# Side-chain substitutions in a nanobody designed against a head decoration protein

The target is the head decoration protein from Sphingobium yanoikuyae.

Target sequence: MNDLAPLMTDTIGAWVKPYKRTATGMPIKGDVITYSAHITYAPDMRRSQVPGASSTVLTAPAATVWLVDHPGIVAVGDIFTLPDGSDLKAARTERRSNGINTITKVFLS

Starting nanobody, numbered sequentially rather than by an antibody scheme: QVQLQESGGGLVQAGGSLRLSCAAAGRTSNIYLMGWFRQAPGKEREFVGTMLRENGRTYYADSVKGRFIISRDNAKNTVYLQMNSLKPEDTAVYYCAAKVIYPETGRSEMYWGQGTQVTVSS

Modelled complex:
């Protein structure tokens, strides 16, 4: 797999929740970090469903984010702010390596 | 708290141009992005475009790409929307929005202006 960085044209913000700790156990405050990423959206991102009707968002991701060789740990529950300002949570992640690049796929809901 | 004030709305003929302004005041240091949404009568509010504060990168809805341009002042607390080649379907109330993210807690809030009417006559 060749370098995929040129395909990462979208920008997405994320907080890195404090999952590192000082020597005394206090969490280190997270920064808002902007990543270069590819984002794919569910076919219908709008939530204007008829009240009481089923929503396809309940089991499928609202968006999927693809990160190439970017900072290592995305935890379930991490917040991603999309370019339109909406906040979605990482519900699941997958990580694959081809020996050259590491791809992190983040399913947002 | 962030307060947003839009200005520059009005009546313009199709094919014309209009420039909206939005000034942010209050606790502006944690603004992550600012931008514009619009709501036409009988429709849901829709995304128009945003600008990231950190680097000025912009994102636009497909319906306005190439016609609308977001810019900002040197202090990065005022954003503008230059609307060119206006069409009757651009008629809407335009809302300024600011996304604030608090790194200490991970909490975020979207702040909205009061809206400014843009009417494009044919």
């Amino acid at each position: 797999m060749n370098d995929l960085a040129p395909l990462m044209t979208d920008t997405i913000g994320a907080w890195v929740k404090p999952y590192k700790r000082t020597a005394t156990g206090m969490p280190i405050k997270g920064d808002v970090i902007t990543y270069s990423a590819h984002i794919t959206y569910a076919p219908d991102m709008r939530r204007s469903q008829v009240p009481g009707a089923s929503s396809t968002v309940l089991t499928a991701p609202a968006a999927t984010v693809w990160l190439v060789d970017h900072p290592g740990i995305v935890a379930v529950g991490d917040i991603f702010t999309l370019p339109d300002g909406s906040d979605l949570k990482a519900a699941r992640t997958e990580r694959r390596s081809n020996g050259i690049n590491t791809i992190t796929k983040v399913f947002l809901s | 708290q962030v307060q947003l004030q839009e200005s520059g709305g009005g009546l313009v003929q199709a094919g014309g141009s209009l420039r909206l302004s939005c000034a942010a005041a209050g606790r502006t240091s944690n603004i992550y992005l600012m931008g514009w949404f619009r709501q036409a009568p009988g429709k849901e509010r829709e995304f128009v475009g945003t600008m990231l504060r950190e680097n000025g990168r912009t994102y636009y809805a497909d319906s306005v790409k190439g016609r609308f341009i977001i810019s900002r002042d040197n202090a990065k607390n005022t954003v503008y929307l230059q609307m060119n080649s206006l069409k009757p379907e651009d008629t809407a109330v335009y809302y300024c929005a600011a996304k604030v993210i608090y790194p200490e807690t991970g909490r975020s809030e979207m702040y909205w202006g009061q809206g400014t009417q843009v009417t494009v006559s044919s």

All structures and outcomes here are computed predictions, and none has been checked by experiment.

## Round 1: Y32N

The predicted effect of Y32N on binding is strongly unfavorable. In the starting design, our first baseline, Tyr32 of CDR1 lies against target Val32 and Thr81 and hydrogen-bonds to the backbone of target Gly13. The variant cannot be placed reliably, but asparagine is probably too short and polar to do both jobs.

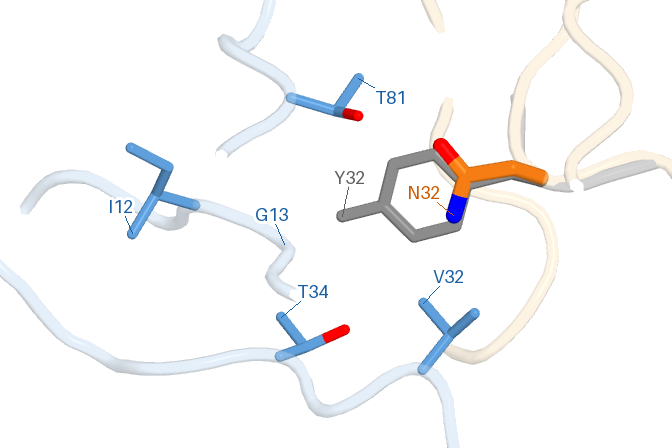
Y32N overlaid on the baseline pose, with the old side chain gray, the new one orange, and target Gly13, Val32, Thr34 and Thr81 blue. The close-ups each come from a single predicted structure, whose polar contacts are dashed; the text counts only contacts that most of the models share.

## Round 2: Y59Q

With Y59Q, binding is expected to be far poorer. Tyr59 in CDR2 rests on target Thr11 and Pro83 and hydrogen-bonds to both the backbone and side chain of that threonine. Glutamine offers polar groups on a flexible chain in place of a flat ring, and no dependable pose shows what it does with them.

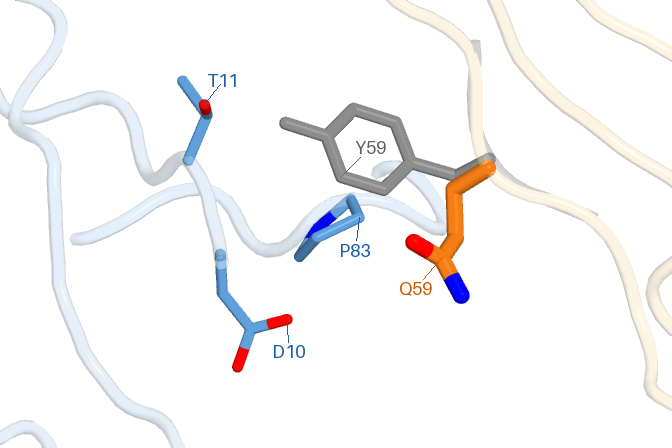
Y59Q overlaid on the baseline pose, beside target Asp10, Thr11 and Pro83.

## Round 3: E54S

Modelled binding after E54S is far worse than the baseline's. Glu54 in CDR2 only grazes target Thr34, yet shortening it and removing its charge leaves no convincing complex. So slight a contact does not explain the loss.

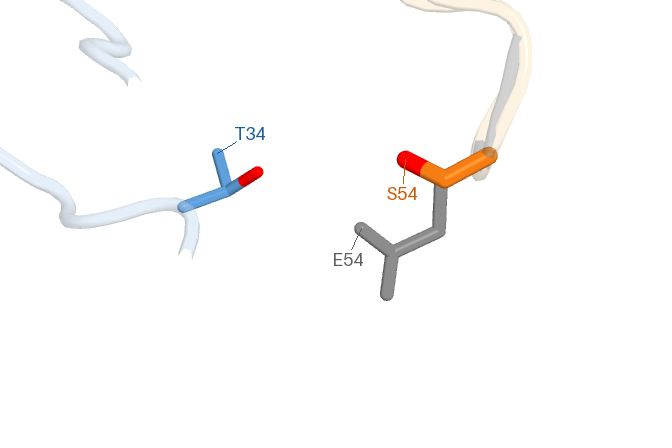
E54S overlaid on the baseline pose, beside target Thr34.

## Round 4: Y59H

Y59H has a strongly unfavorable predicted effect. Histidine keeps an aromatic ring where binder Tyr59 meets target Thr11 and Pro83, but the placement of the nanobody becomes uncertain. A ring alone is apparently not enough.

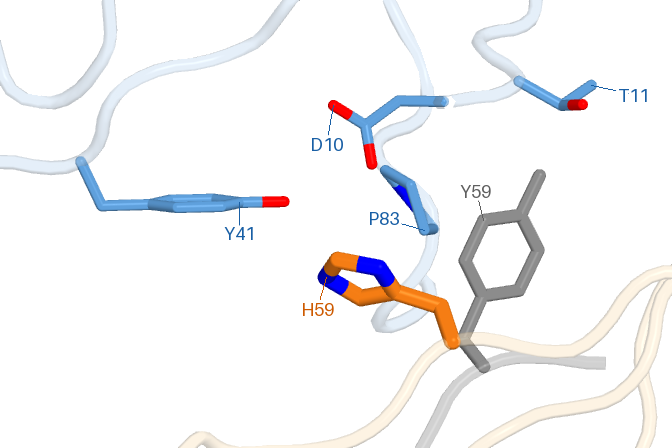
Y59H with target Asp10, Thr11, Tyr41 and Pro83.

## Round 5: L52E

If L52E is made, binding is expected to be much poorer. Leu52 in CDR2 sits against target Thr11, while the glutamate variant has no trustworthy pose. A plausible cost is partly burying a carboxylate beside a neutral threonine.

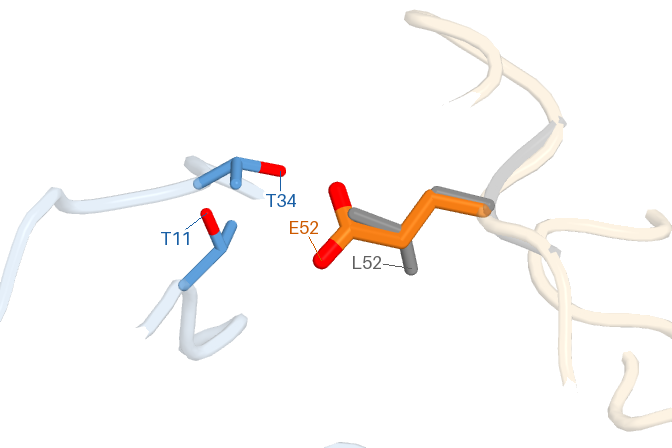
L52E overlaid on the baseline pose, near target Thr11 and Thr34.

## Round 6: Y59N

Predicted binding after Y59N is on par with the baseline's. Binder Asn59 keeps the contact with target Pro83 but loses those with Thr11, so the tyrosine's hydrogen bonds appear dispensable. The contacts do not tell us why asparagine is tolerated when glutamine and histidine are not. The baseline keeps Tyr59.

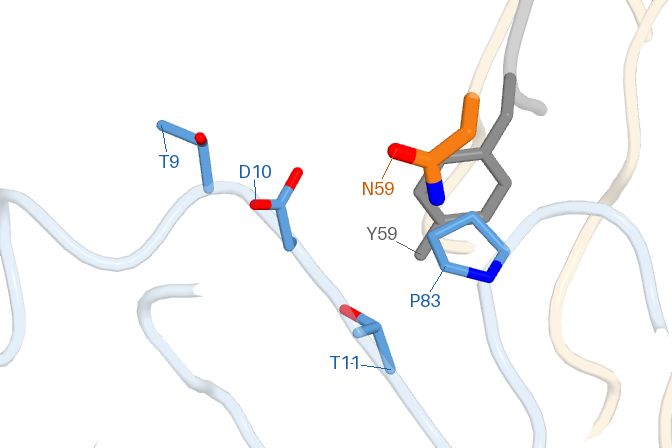
Y59N with target Thr9, Asp10, Thr11 and Pro83.

## Round 7: L33H

The computed effect of L33H is unfavorable. Leu33 in CDR1 lies against target Gly85, where the surface is essentially backbone. A rigid, polar imidazole may fit there less well than leucine, though the variant's pose is too uncertain to check.

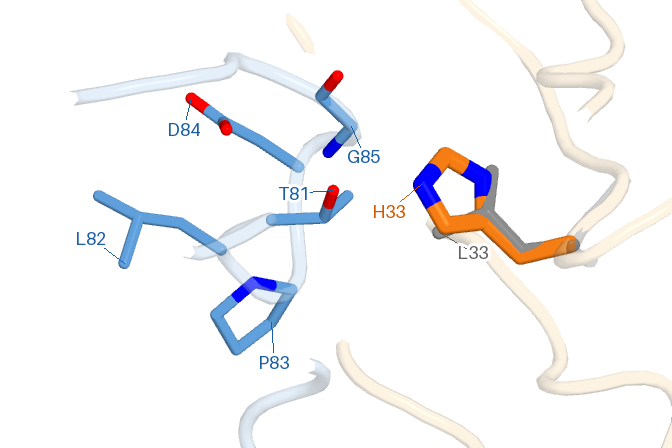
L33H overlaid on the baseline pose, along target Thr81 to Gly85.

## Round 8: Y59P

With Y59P, predicted binding is far poorer. The binder loses the ring that meets target Thr11 and Pro83, and no reliable pose emerges. Since asparagine manages without that ring, I suspect proline's restricted backbone and missing amide hydrogen disturb this end of CDR2.

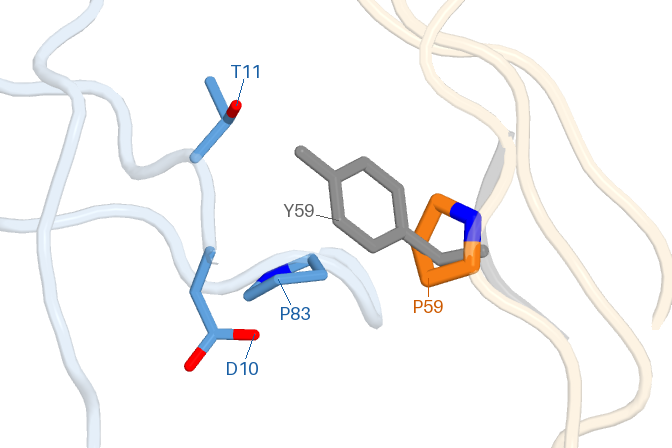
Y59P overlaid on the baseline pose, beside target Asp10, Thr11 and Pro83.

## Round 9: L52N

Modelled binding after L52N is better than the baseline's, and this variant becomes the new baseline. Where binder Leu52 pressed against target Thr11, Asn52 only brushes Thr11 and Thr34.

Its neighbors adjust. Binder Asn55 gains a hydrogen bond to target Thr11, while binder Tyr59 loses both of its own to that residue. Binder Leu33 now meets target Pro83, and binder Tyr32 trades packing against target Val32 for Gly13. A small, neutral amide may let CDR2 settle beside these threonines without the charge that glutamate brings.

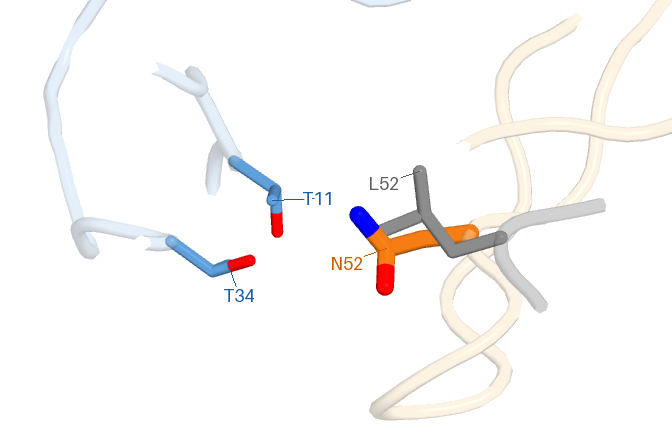
L52N with target Thr11 and Thr34.

## Round 10: L33Y

On the new baseline, the predicted effect of L33Y is strongly unfavorable. Binder Leu33 now makes a nonpolar contact with target Pro83. Tyrosine yields no credible pose, perhaps because its ring is too large for the space.

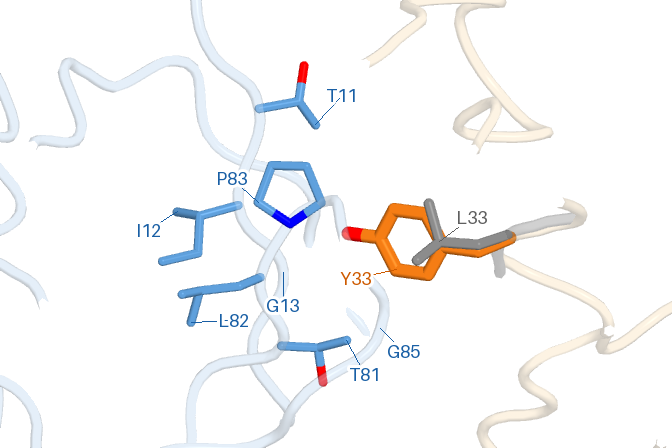
L33Y overlaid on the baseline pose, near target Thr11 to Gly13, Thr81 to Pro83, and Gly85.

## Round 11: E54A

If E54A is made, binding is expected to be far poorer. In this baseline binder Glu54 hydrogen-bonds to target Thr34, which an alanine side chain cannot do, and the variant has no well-defined placement. Together with E54S, this suggests that glutamate's reach or charge matters, although the hydrogen bond alone cannot explain both results.

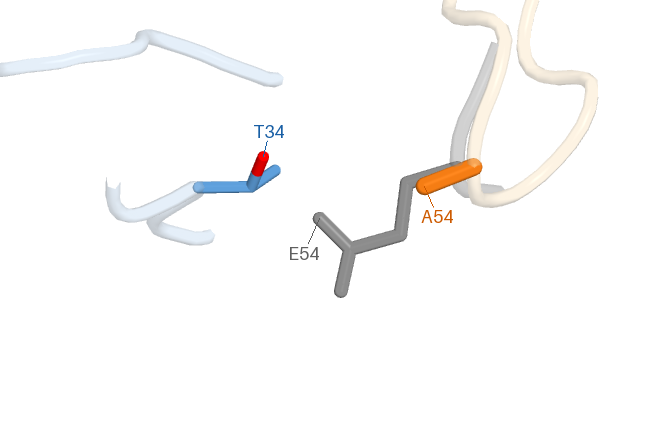
E54A overlaid on the baseline pose, beside target Thr34.

## Round 12: I101P

Predicted binding after I101P is better than the baseline's, so it is carried forward with L52N. Ile101 in CDR3 touches target Val32 and Thr81, whereas Pro101 lies against Trp15 and Val32. Proline rings often sit well on tryptophan, and this one may also stiffen the loop.

Binder Asn30 gains a hydrogen bond to target Lys29, and binder Tyr32 recovers target Val32 and bonds to Thr34. Meanwhile binder Asn55 and Arg57 lose their hydrogen bonds to target Thr11, and Arg57 loses another to the target's Asp10 backbone. The benefit may therefore come partly from closer engagement of CDR1.

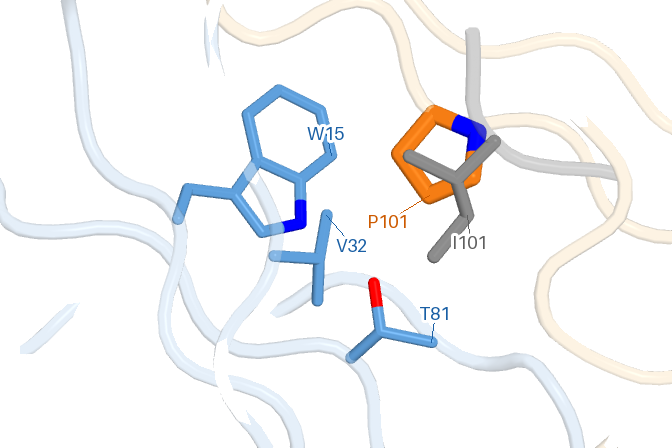
I101P with target Trp15, Val32 and Thr81.

## Round 13: P103S

P103S has an unfavorable computed effect on binding. Pro103 in CDR3 nestles among target Trp15, Gly30, Asp31 and Val32. Serine replaces that packing with a backbone hydrogen bond to Asp31, and the nanobody shifts.

CDR2 regains contacts around target Asp10 and Thr11, but hydrogen bonds break between binder Asn30 and target Lys29, and from binder Tyr32 and Asn52 to target Thr34. The proline seems to help hold the whole binder in register.

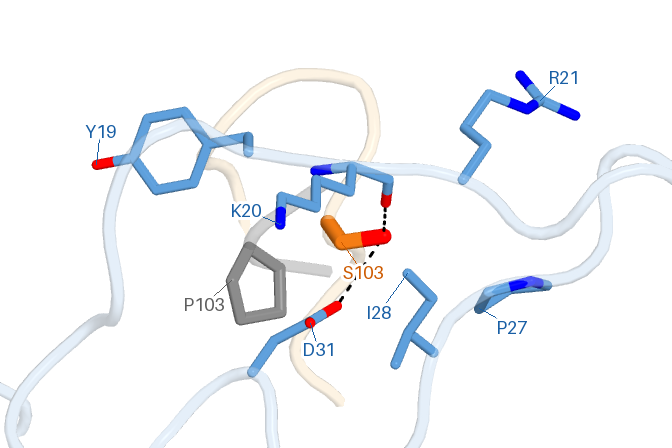
P103S with the old binder overlaid on the new pose, near target Tyr19, Lys20, Arg21, Pro27, Ile28 and Asp31.

## Round 14: N55F

With N55F, binding is expected to be much poorer. Asn55 in CDR2 now only skims target Thr34, and the phenylalanine variant cannot be placed with confidence. That light contact does not account for the result; the ring might crowd the interface or alter the turn.

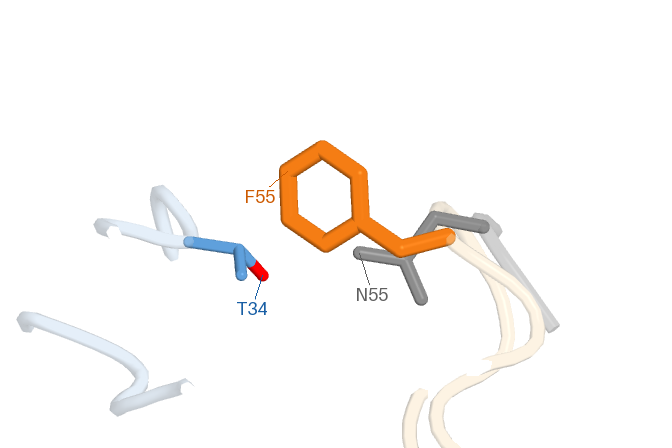
N55F overlaid on the baseline pose, beside target Thr34.

## Round 15: L33R

Modelled binding after L33R is far worse than the baseline's. A long, charged side chain replaces the binder leucine resting on target Pro83, and no reliable pose remains. Histidine, tyrosine and arginine all lose ground here, suggesting a preference for something compact and aliphatic.

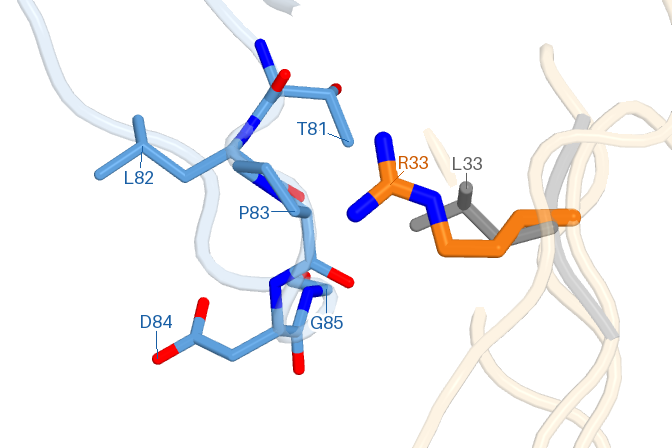
L33R overlaid on the baseline pose, along target Thr81 to Gly85.

## Round 16: R107K

The predicted effect of R107K is essentially neutral. Either side chain at this CDR3 position makes only glancing contact with target Trp15, and the positive charge is conserved, which probably explains the tolerance. Arg107 stays in the baseline.

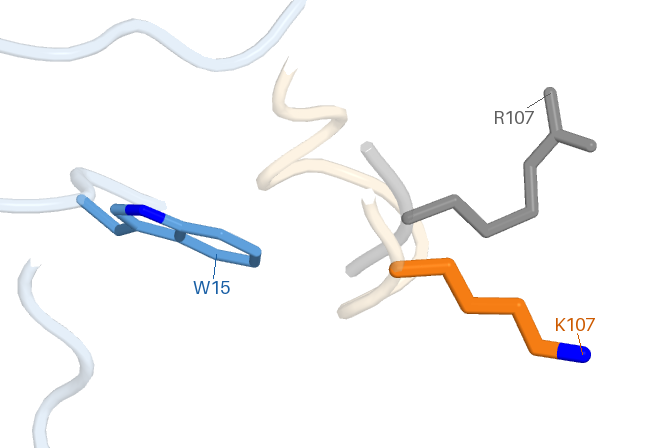
R107K with target Trp15.

## Round 17: S108A

If S108A is made, binding is expected to be comparable. Ser108 in CDR3 touches target Trp15 and hydrogen-bonds to Asp87, while alanine keeps only the tryptophan contact. The hydroxyl appears to add little, and the baseline retains serine.

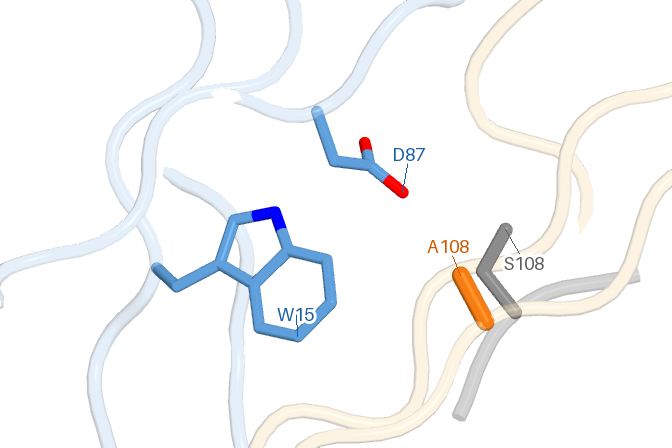
S108A with target Trp15 and Asp87.

## The resulting design and what the target favors

The best design carries L52N and I101P. Its predicted binding is far better than that of the starting nanobody, although the modelled interface is only moderately certain.

Final sequence: QVQLQESGGGLVQAGGSLRLSCAAAGRTSNIYLMGWFRQAPGKEREFVGTMNRENGRTYYADSVKGRFIISRDNAKNTVYLQMNSLKPEDTAVYYCAAKVPYPETGRSEMYWGQGTQVTVSS

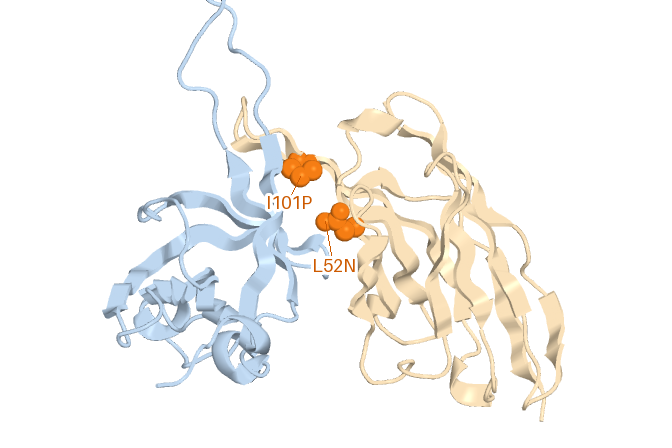
The final complex, with the target pale blue, the binder pale orange, and the L52N and I101P side chains as orange spheres.

The predictions favor compact rings against target Trp15 and Val32, supplied by binder Pro101 and Pro103. In CDR1 they favor a tyrosine at 32 that both packs and hydrogen-bonds, and an aliphatic Leu33 against target Pro83. Near target Thr34, they favor a small, neutral Asn52, which hydrogen-bonds to it in the final model, with binder Glu54 and Asn55 retained. Binder Tyr59 ends up against target Tyr41, Pro83 and Asp84; of the replacements tried on the starting design, only asparagine is tolerated.

Binder Lys99 forms a salt bridge with target Asp87, and binder Asn30, Phe47, Thr50, Arg57 and Glu104 also make contacts, but no substitution probes their importance. Binder positions 107 and 108 accept conservative changes.

The predictions argue against aromatic or charged replacements at binder position 33, glutamate at 52, a short side chain at 54, a bulky ring at 55, and glutamine, histidine or proline at 59. They also disfavor exchanging the rings of Tyr32 or Pro103 for small polar groups.